# A minibinder interface on colanic acid biosynthesis acetyltransferase

A phenylalanine, exposed on a loop, lay at the centre of the binding site on colanic acid biosynthesis acetyltransferase from a Verrucomicrobiota bacterium. Around it were small and nonpolar residues, bordered by charged ones. The binder was a helical protein of 74 residues.

Target sequence: MANALCACSGNSAVFEAKIEGTPFVHSRARIAIPWNLTLRDRACVGDRSNAYSLGEIEVGERATVAQEVYLSTASHDFSQASMPLTVAKISVGADAFIGARAFVLPGVTIGERSVIGACSVVTEDVPSDVFAAGNPCRVLRPR

Starting binder sequence: MSEEVERLAEAVENAESPEEIKEAIQRLLDVLEREGVFTAEEVAFFRAELEGMDPRMYPPFFDWLLNMWKYANS

In silico complex, binder last:
């Protein structure tokens, strides 16, 4: 019985999420509204990450959300006087890797097999098969 | 090689401590750099990710790296 440190058993929100196969969810991961979260087979939601799923979040097959990543489906639009709450889906493509402490804004799609550098602020869609990083996040090179 | 990567995968499957898995990750990163799958800068990024990582994440991280190796060798 290799590595019995399955974090899914310590994270009760996982039981209410839409689960395909056997994703890994760290016990310290936070999930806001679990039934808005879809986790595909072998998706990984890391230590102290925050799936802020007021809107829908999909984490693709074998994708990795590393530690302390914030997937924010909601933010206030400060360009308007009323500062309304903006809610939009986040999609993380299959085999993508989101580096530690990255922050992903509402409505972003991260393409398959792409790598997001640590501490990046992802404000727009990232195409598949790239390394992207920075604040704001920009494509650095193809994978 | 594939023999080296296979031995690392076997070591992870048979590991009795997180430290053994962490070591296997470091060795797989060496292979990925040597084979040109990742540049030295990219490998440094993944080593830094590993150093901040809770050990319960080591197995899925190894699997992700192994998949990257497999894609490069397909």
């Amino acid at each position: 019985m290799a590595n019995a440190l399955c974090a899914c058993s310590g994270n009760s929100a996982v039981f209410e999420a839409k689960i395909e196969g056997t994703p890994f969810v760290h016990s310290r991961a936070r999930i806001a509204i679990p039934w808005n979260l879809t986790l595909r087979d072998r998706a990984c939601v890391g230590d102290r990450s925050n799936a802020y799923s007021l809107g829908e979040i999909e984490v693709g097959e074998r994708a990795t959300v590393a530690q302390e990543v914030y997937l924010s489906t909601a933010s206030h639009d400060f360009s308007q006087a009323s500062m309304p709450l903006t809610v939009a889906k986040i999609s993380v493509g299959a085999d993508a890797f989101i580096g530690a402490r990255a922050f992903v804004l509402p409505g972003v799609t991260i393409g398959e097999r792409s790598v997001i550098g640590a501490c990046s602020v992802v404000t727009e869609d990232v195409p598949s098969d790239v390394f992207a990083a920075g604040n704001p996040c920009r494509v650095l090179r193809p994978r | 090689m594939s023999e080296e990567v296979e031995r690392l995968a076997e070591a992870v499957e048979n590991a009795e401590s997180p430290e053994e898995i962490k070591e296997a990750i470091q060795r797989l990163l060496d292979v990925l750099e040597r084979e040109g799958v990742f540049t030295a800068e990219e490998v440094a990024f993944f080593r830094a990710e590993l150093e901040g990582m809770d050990p319960r994440m080591y197995p899925p991280f190894f699997d992700w790296l192994l998949n990257m190796w497999k894609y490069a060798n397909s």

All structures were predicted, and effects on binding were computed from them rather than measured.

The binder's third and fourth helices met over that phenylalanine, target Phe97, while the loop between them lay near target His26. Each candidate carried substitutions in the binder and was compared with the reference, the best design up to that point.

## The fourth helix and its neighbours

Phenylalanine in place of Trp64 was expected to reduce affinity. The tryptophan had rested on target Phe97 and Val115 and hydrogen-bonded to the backbone of target Asp95. Phenylalanine touched Phe97 and Asp95 but missed Val115, and it had no ring NH to donate. A new contact between binder Asn67 and target Arg62 apparently did not compensate.

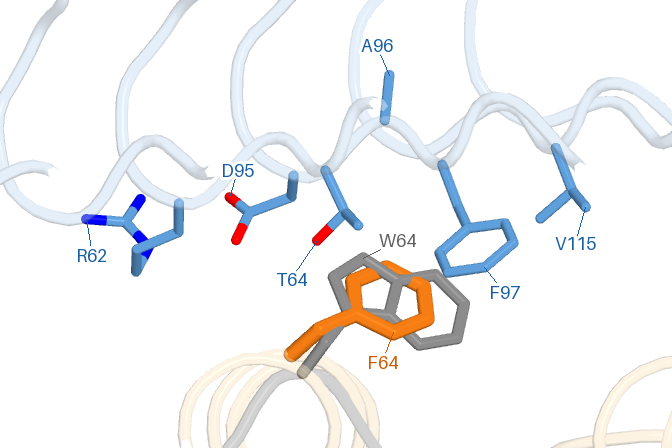
Phenylalanine in place of Trp64 near target Asp95, Phe97 and Val115, with the old side chain gray, the new one orange and target residues blue. Throughout, dashed lines are the polar contacts of just the one model drawn; the text counts only contacts that most of the models share.

The next candidate had arginine in place of Glu42, lysine in place of Arg56 and phenylalanine in place of Met57, and its predicted affinity fell sharply. The binder adopted a different pose. Position 42 gave up its salt bridge with target Arg141 and bonded to the backbone of target Arg42 and Arg62. Lys56 found no stable partner, and position 57 left the patch around target Phe24 for target Ser9. Repulsion from Arg141 may have contributed, although no substitution was tested separately.

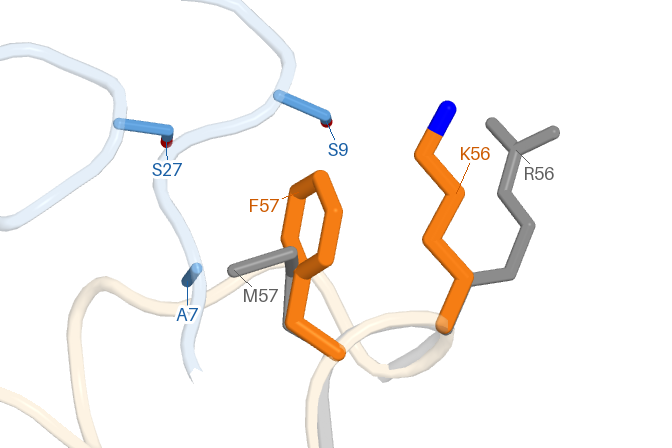
Phenylalanine in place of Met57 and lysine in place of Arg56, with target Ala7, Ser9 and Ser27 and the old binder laid onto the new pose.

Glutamate in place of Arg56 was expected to reduce affinity greatly. The arginine had lain against target His26 and hydrogen-bonded to target Ser27. Without it the binder could not be placed reliably, suggesting that this reference depended on those contacts or tolerated the added negative charge poorly.

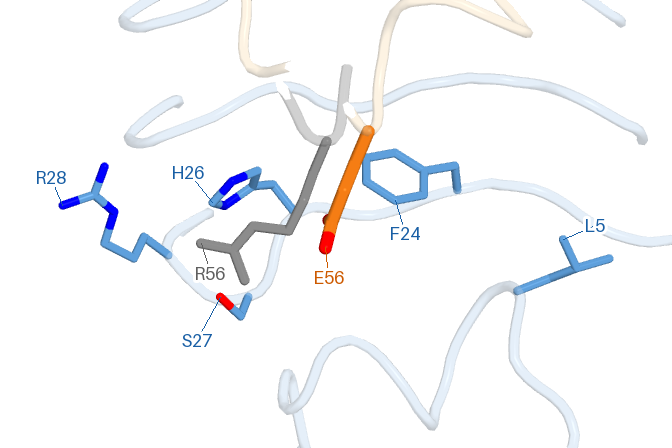
Glutamate in place of Arg56, with target Phe24, His26, Ser27 and Arg28.

## The Ala100 backbone and the His26 edge

A large loss of affinity was predicted for tyrosine in place of Glu49. The glutamate had fitted against target Phe97, Gly99 and Ala100, accepting a hydrogen bond from the Ala100 backbone. No dependable complex emerged with tyrosine, whose rigid ring was probably ill suited to reproducing that bond.

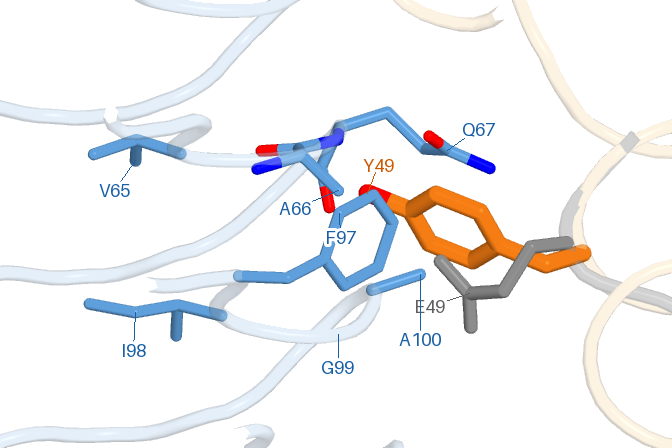
Tyrosine in place of Glu49, laid onto the reference pose, with target Phe97, Gly99 and Ala100.

With tryptophan in place of Arg56, affinity was expected to decline. The indole spread across target Phe24, Val25, His26 and Cys44, but the bond to target Ser27 disappeared. Binder Asp54 also lost its salt bridge with target Arg28 and its contact with target Asp47, and binder Met57 left Phe24. The ring seemed to gain contacts at its neighbours' expense.

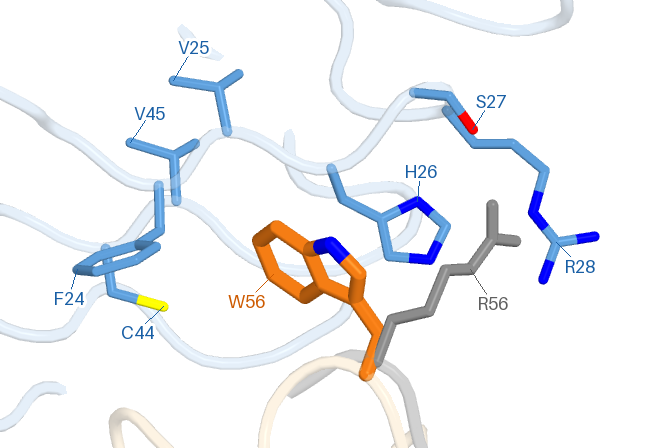
Tryptophan in place of Arg56, with target Phe24, Val25, His26 and Cys44.

## The Phe97 face and the Phe24 patch

Histidine in place of Phe45, together with glutamate in place of Arg56, was expected to reduce affinity substantially. Phe45 had covered target Phe97, Val115, Gly117 and Ala118, a surface likely to prefer a nonpolar ring. The candidate had no reliable binding mode, but Glu56 alone had done the same, so the effect of histidine remained unknown.

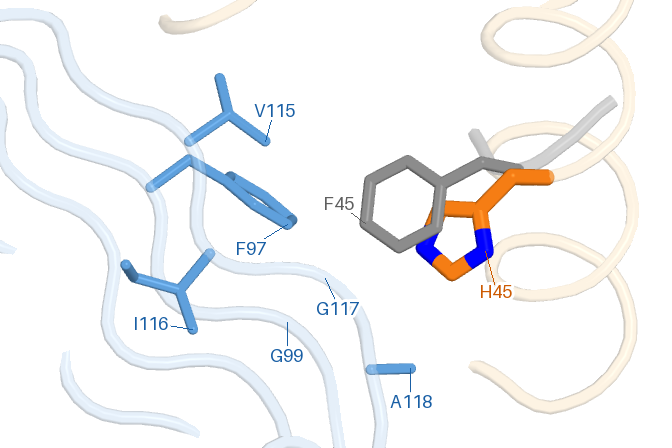
Histidine in place of Phe45, with target Phe97, Val115, Gly117 and Ala118.

Predicted affinity dropped steeply with glutamine in place of Glu49, isoleucine in place of Trp64 and histidine in place of Tyr71. The original residues had hydrogen-bonded to the target's Ala100 backbone, Asp95 backbone and Asp95, respectively. Altering all of them left the complex uncertain, and their individual effects could not be separated.

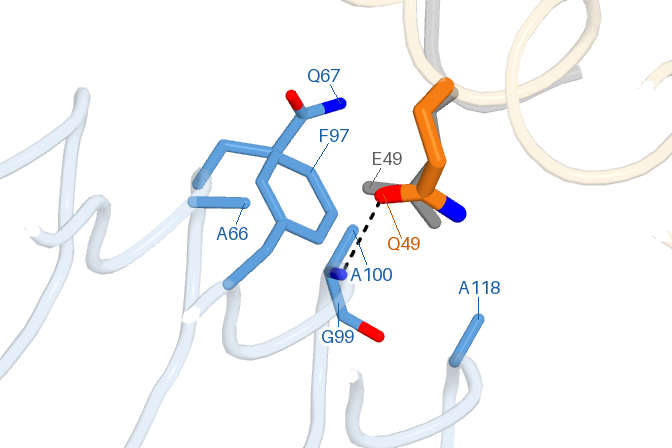
Glutamine in place of Glu49, with target Phe97, Gly99 and Ala100.

Glutamate in place of Arg56, combined with phenylalanine in place of Pro60, was expected to enhance affinity, and this candidate became the reference. Glu56 only grazed target Phe24 and His26, and binder Met57 lost contact with His26. Phe60 lay on target Phe24 and Cys44, as proline had. Because Glu56 alone had been strongly unfavorable, the comparison pointed to Phe60, whose larger ring presumably covered the same nonpolar patch more fully.

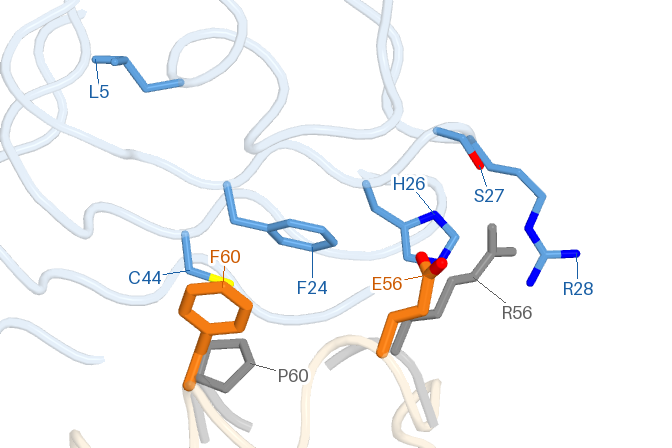
Glutamate in place of Arg56 and phenylalanine in place of Pro60, with target Leu5, Phe24, His26 and Cys44.

In this reference, phenylalanine in place of Trp64 was expected to reduce affinity severely. The binder no longer had a well-defined position, again consistent with a need for the indole's hydrogen bond to target Asp95 and its reach to target Val115.

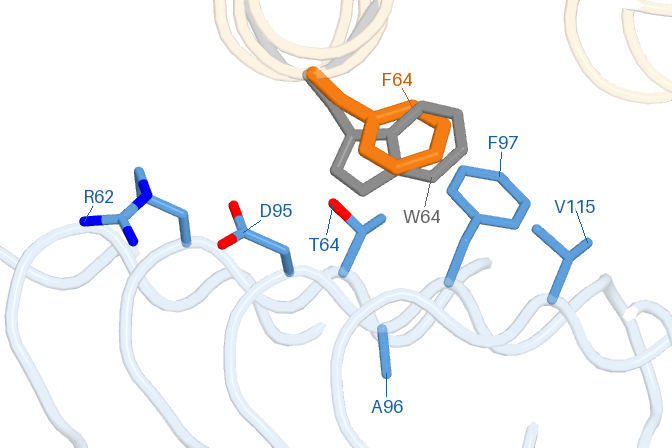
Phenylalanine in place of Trp64, laid onto the reference pose, with target Asp95, Phe97 and Val115.

## The connecting loop and the third helix

Serine in place of Asp54 raised the predicted affinity and was carried forward. The aspartate had hydrogen-bonded to target His26 but sat close to the like charge of target Asp47, and its earlier salt bridge with target Arg28 was already absent. Serine kept the hydrogen bond while probably relieving the repulsion. Binder Glu56 also settled against target Phe24.

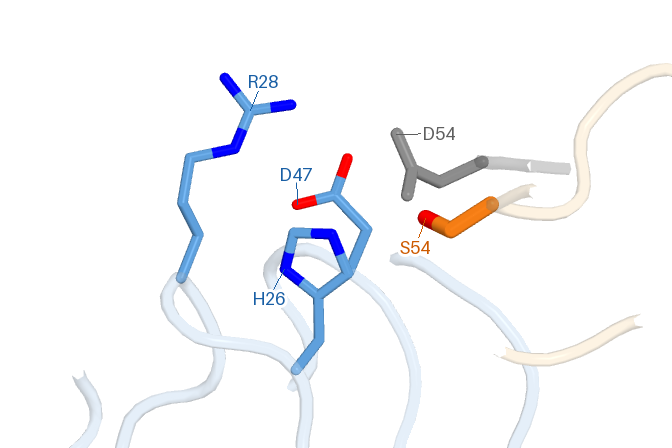
Serine in place of Asp54, with target His26, Arg28 and Asp47.

A candidate with aspartate in place of Glu41, glutamate in place of Phe45 and arginine in place of Gly52 was expected to bind far more weakly. Glu41 had made no lasting contact, whereas Phe45 had covered the nonpolar surface from target Phe97 to Phe131, and the Gly52 backbone had bonded to target Gln67. Either a buried charge at 45 or added bulk at 52 could have explained why no credible complex formed.

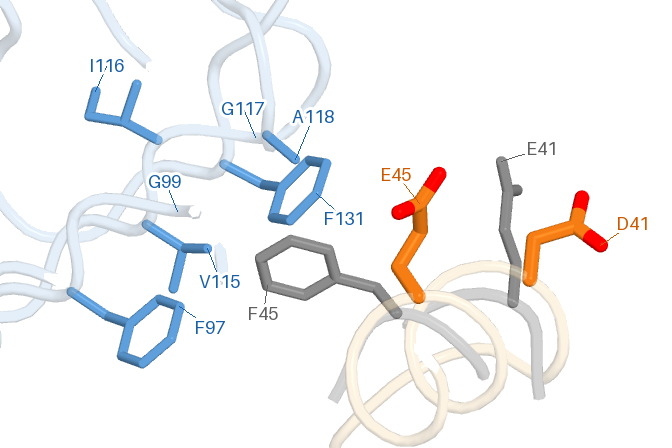
Glutamate in place of Phe45 and aspartate in place of Glu41, with target Phe97, Val115, Ala118 and Phe131.

Arginine in place of Phe46 and glutamine in place of Glu56 together brought a large predicted reduction in affinity. Phe46 had contacted target Phe97, Val115 and Phe131, and Glu56 had touched target Phe24. The binder's placement became unreliable, plausibly because a charge had entered a hydrophobic cluster, though the pair was not separated.

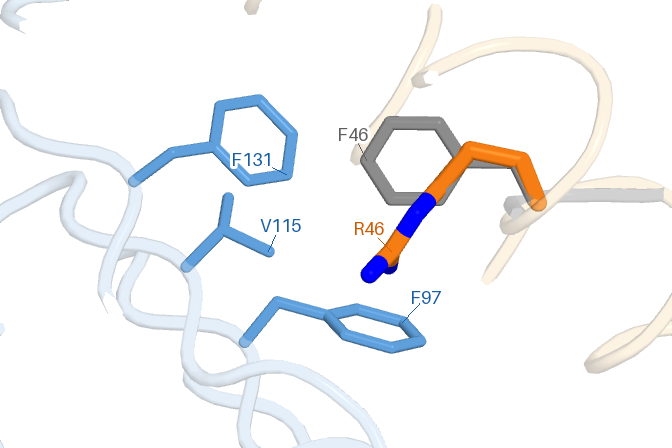
Arginine in place of Phe46, laid onto the reference pose, with target Phe97, Val115 and Phe131.

## The periphery and the aromatic contacts

Affinity was expected to increase with histidine in place of Gln26, isoleucine in place of Thr39 and tyrosine in place of Trp69, and all three entered the reference. Binder positions 26 and 69 made no steady target contact before or after. Ile39, unlike threonine, leaned on target Arg141, whose aliphatic stem can accommodate a nonpolar neighbour. Binder Phe38 also reached target Arg143, and binder Phe60 reached target Leu5. This wider interface may have accounted for the gain, but no single substitution could be credited.

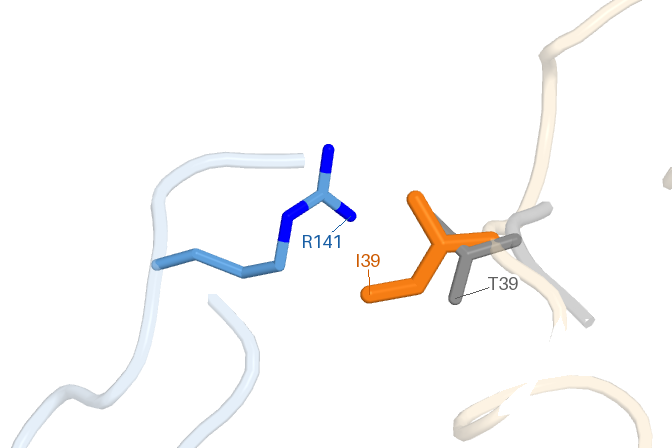
Isoleucine in place of Thr39, with target Arg141.

Lysine in place of Phe46 was expected to reduce affinity drastically. With the ring removed from target Phe97 and Val115, no trustworthy pose remained. This single substitution supported the inference that the cluster tolerated a positive charge poorly.

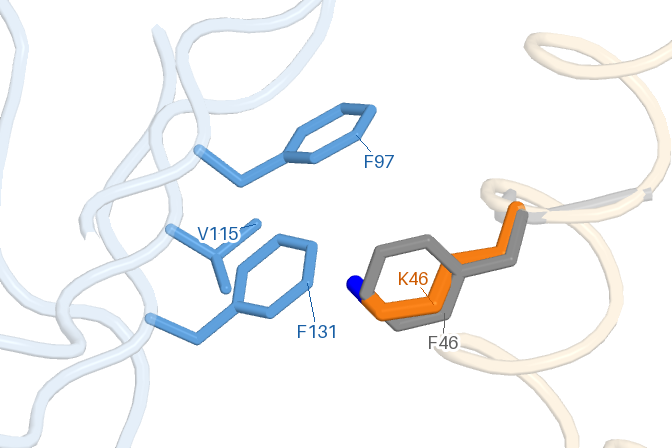
Lysine in place of Phe46, laid onto the reference pose, with target Phe97, Val115 and Phe131.

Lower affinity was predicted for leucine in place of Glu56, isoleucine in place of Met57 and phenylalanine in place of Trp64. Leu56 stayed on target Phe24, as did Ile57, which exchanged target Gly46 for Cys44. Phe64 again lacked the Asp95 backbone bond and the Val115 contact, and binder Met68 withdrew from Asp95. The earlier results made Phe64 a likely contributor.

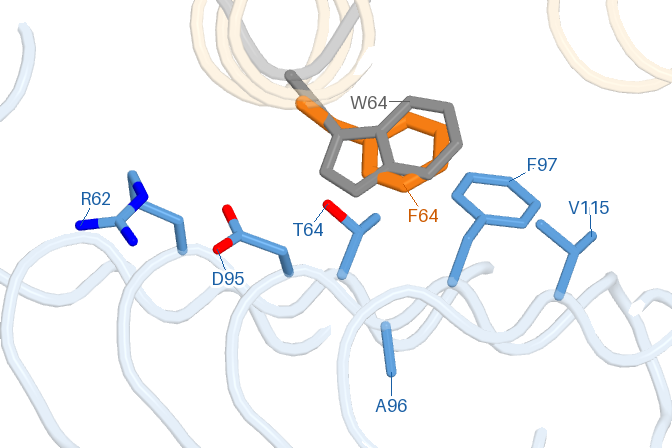
Phenylalanine in place of Trp64, with target Asp95, Phe97 and Val115.

Aspartate in place of Phe45, paired with leucine in place of Phe60, was expected to reduce affinity greatly. One ring had covered the surface around target Phe97, and the other had spanned target Leu5, Phe24, Arg42 and Cys44. The complex could not be modelled with confidence, perhaps because both nonpolar patches were disturbed at once.

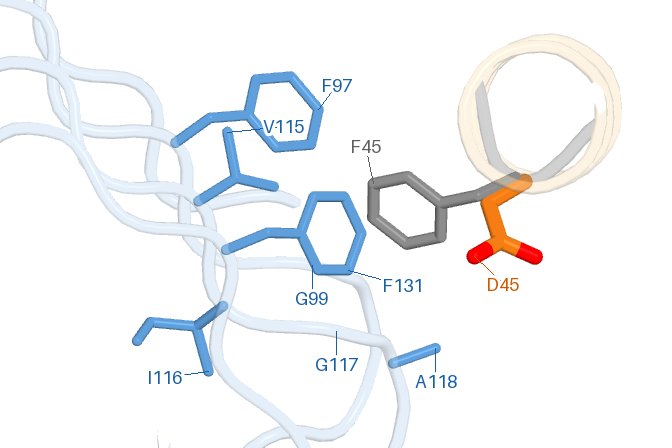
Aspartate in place of Phe45, laid onto the reference pose, with target Phe97, Val115, Ala118 and Phe131.

## The interface as a whole

The best design carried His26, Ile39, Ser54, Glu56, Phe60 and Tyr69. Its interface was predicted with confidence, and its expected affinity was far above that of the starting binder.

Final binder sequence: MSEEVERLAEAVENAESPEEIKEAIHRLLDVLEREGVFIAEEVAFFRAELEGMSPEMYPFFFDWLLNMYKYANS

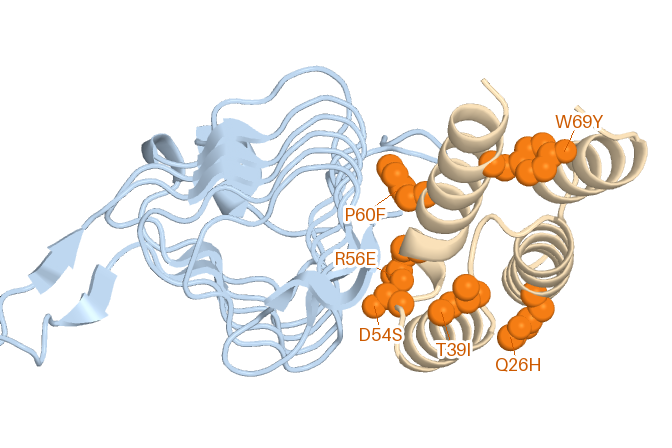
The final complex, with the target pale blue, the binder pale orange and side chains that differ from the start as orange spheres.

The predictions favored an aromatic cover over target Phe97 and Val115, supplied by binder Phe45, Phe46, Phe61 and Trp64, with the tryptophan also bonding to the Asp95 backbone. They favored glutamate at binder position 49 for the target's Ala100 backbone, phenylalanine at 60 over target Phe24 and Cys44, and a small neutral hydrogen-bonding residue at 54 beside target His26 and Asp47. At the rim, binder Glu42 and Asp63 formed salt bridges with target Arg141 and Arg42, and binder Ile39 lay against Arg141, although none was tested alone.

The predictions disfavored a positive charge at binder position 46, tyrosine at 49 and phenylalanine at 64, as well as every combination that put a polar or charged residue at 45. Position 56 depended on context: while Pro60 remained, replacing its arginine was unfavorable, but glutamate was accepted alongside Phe60.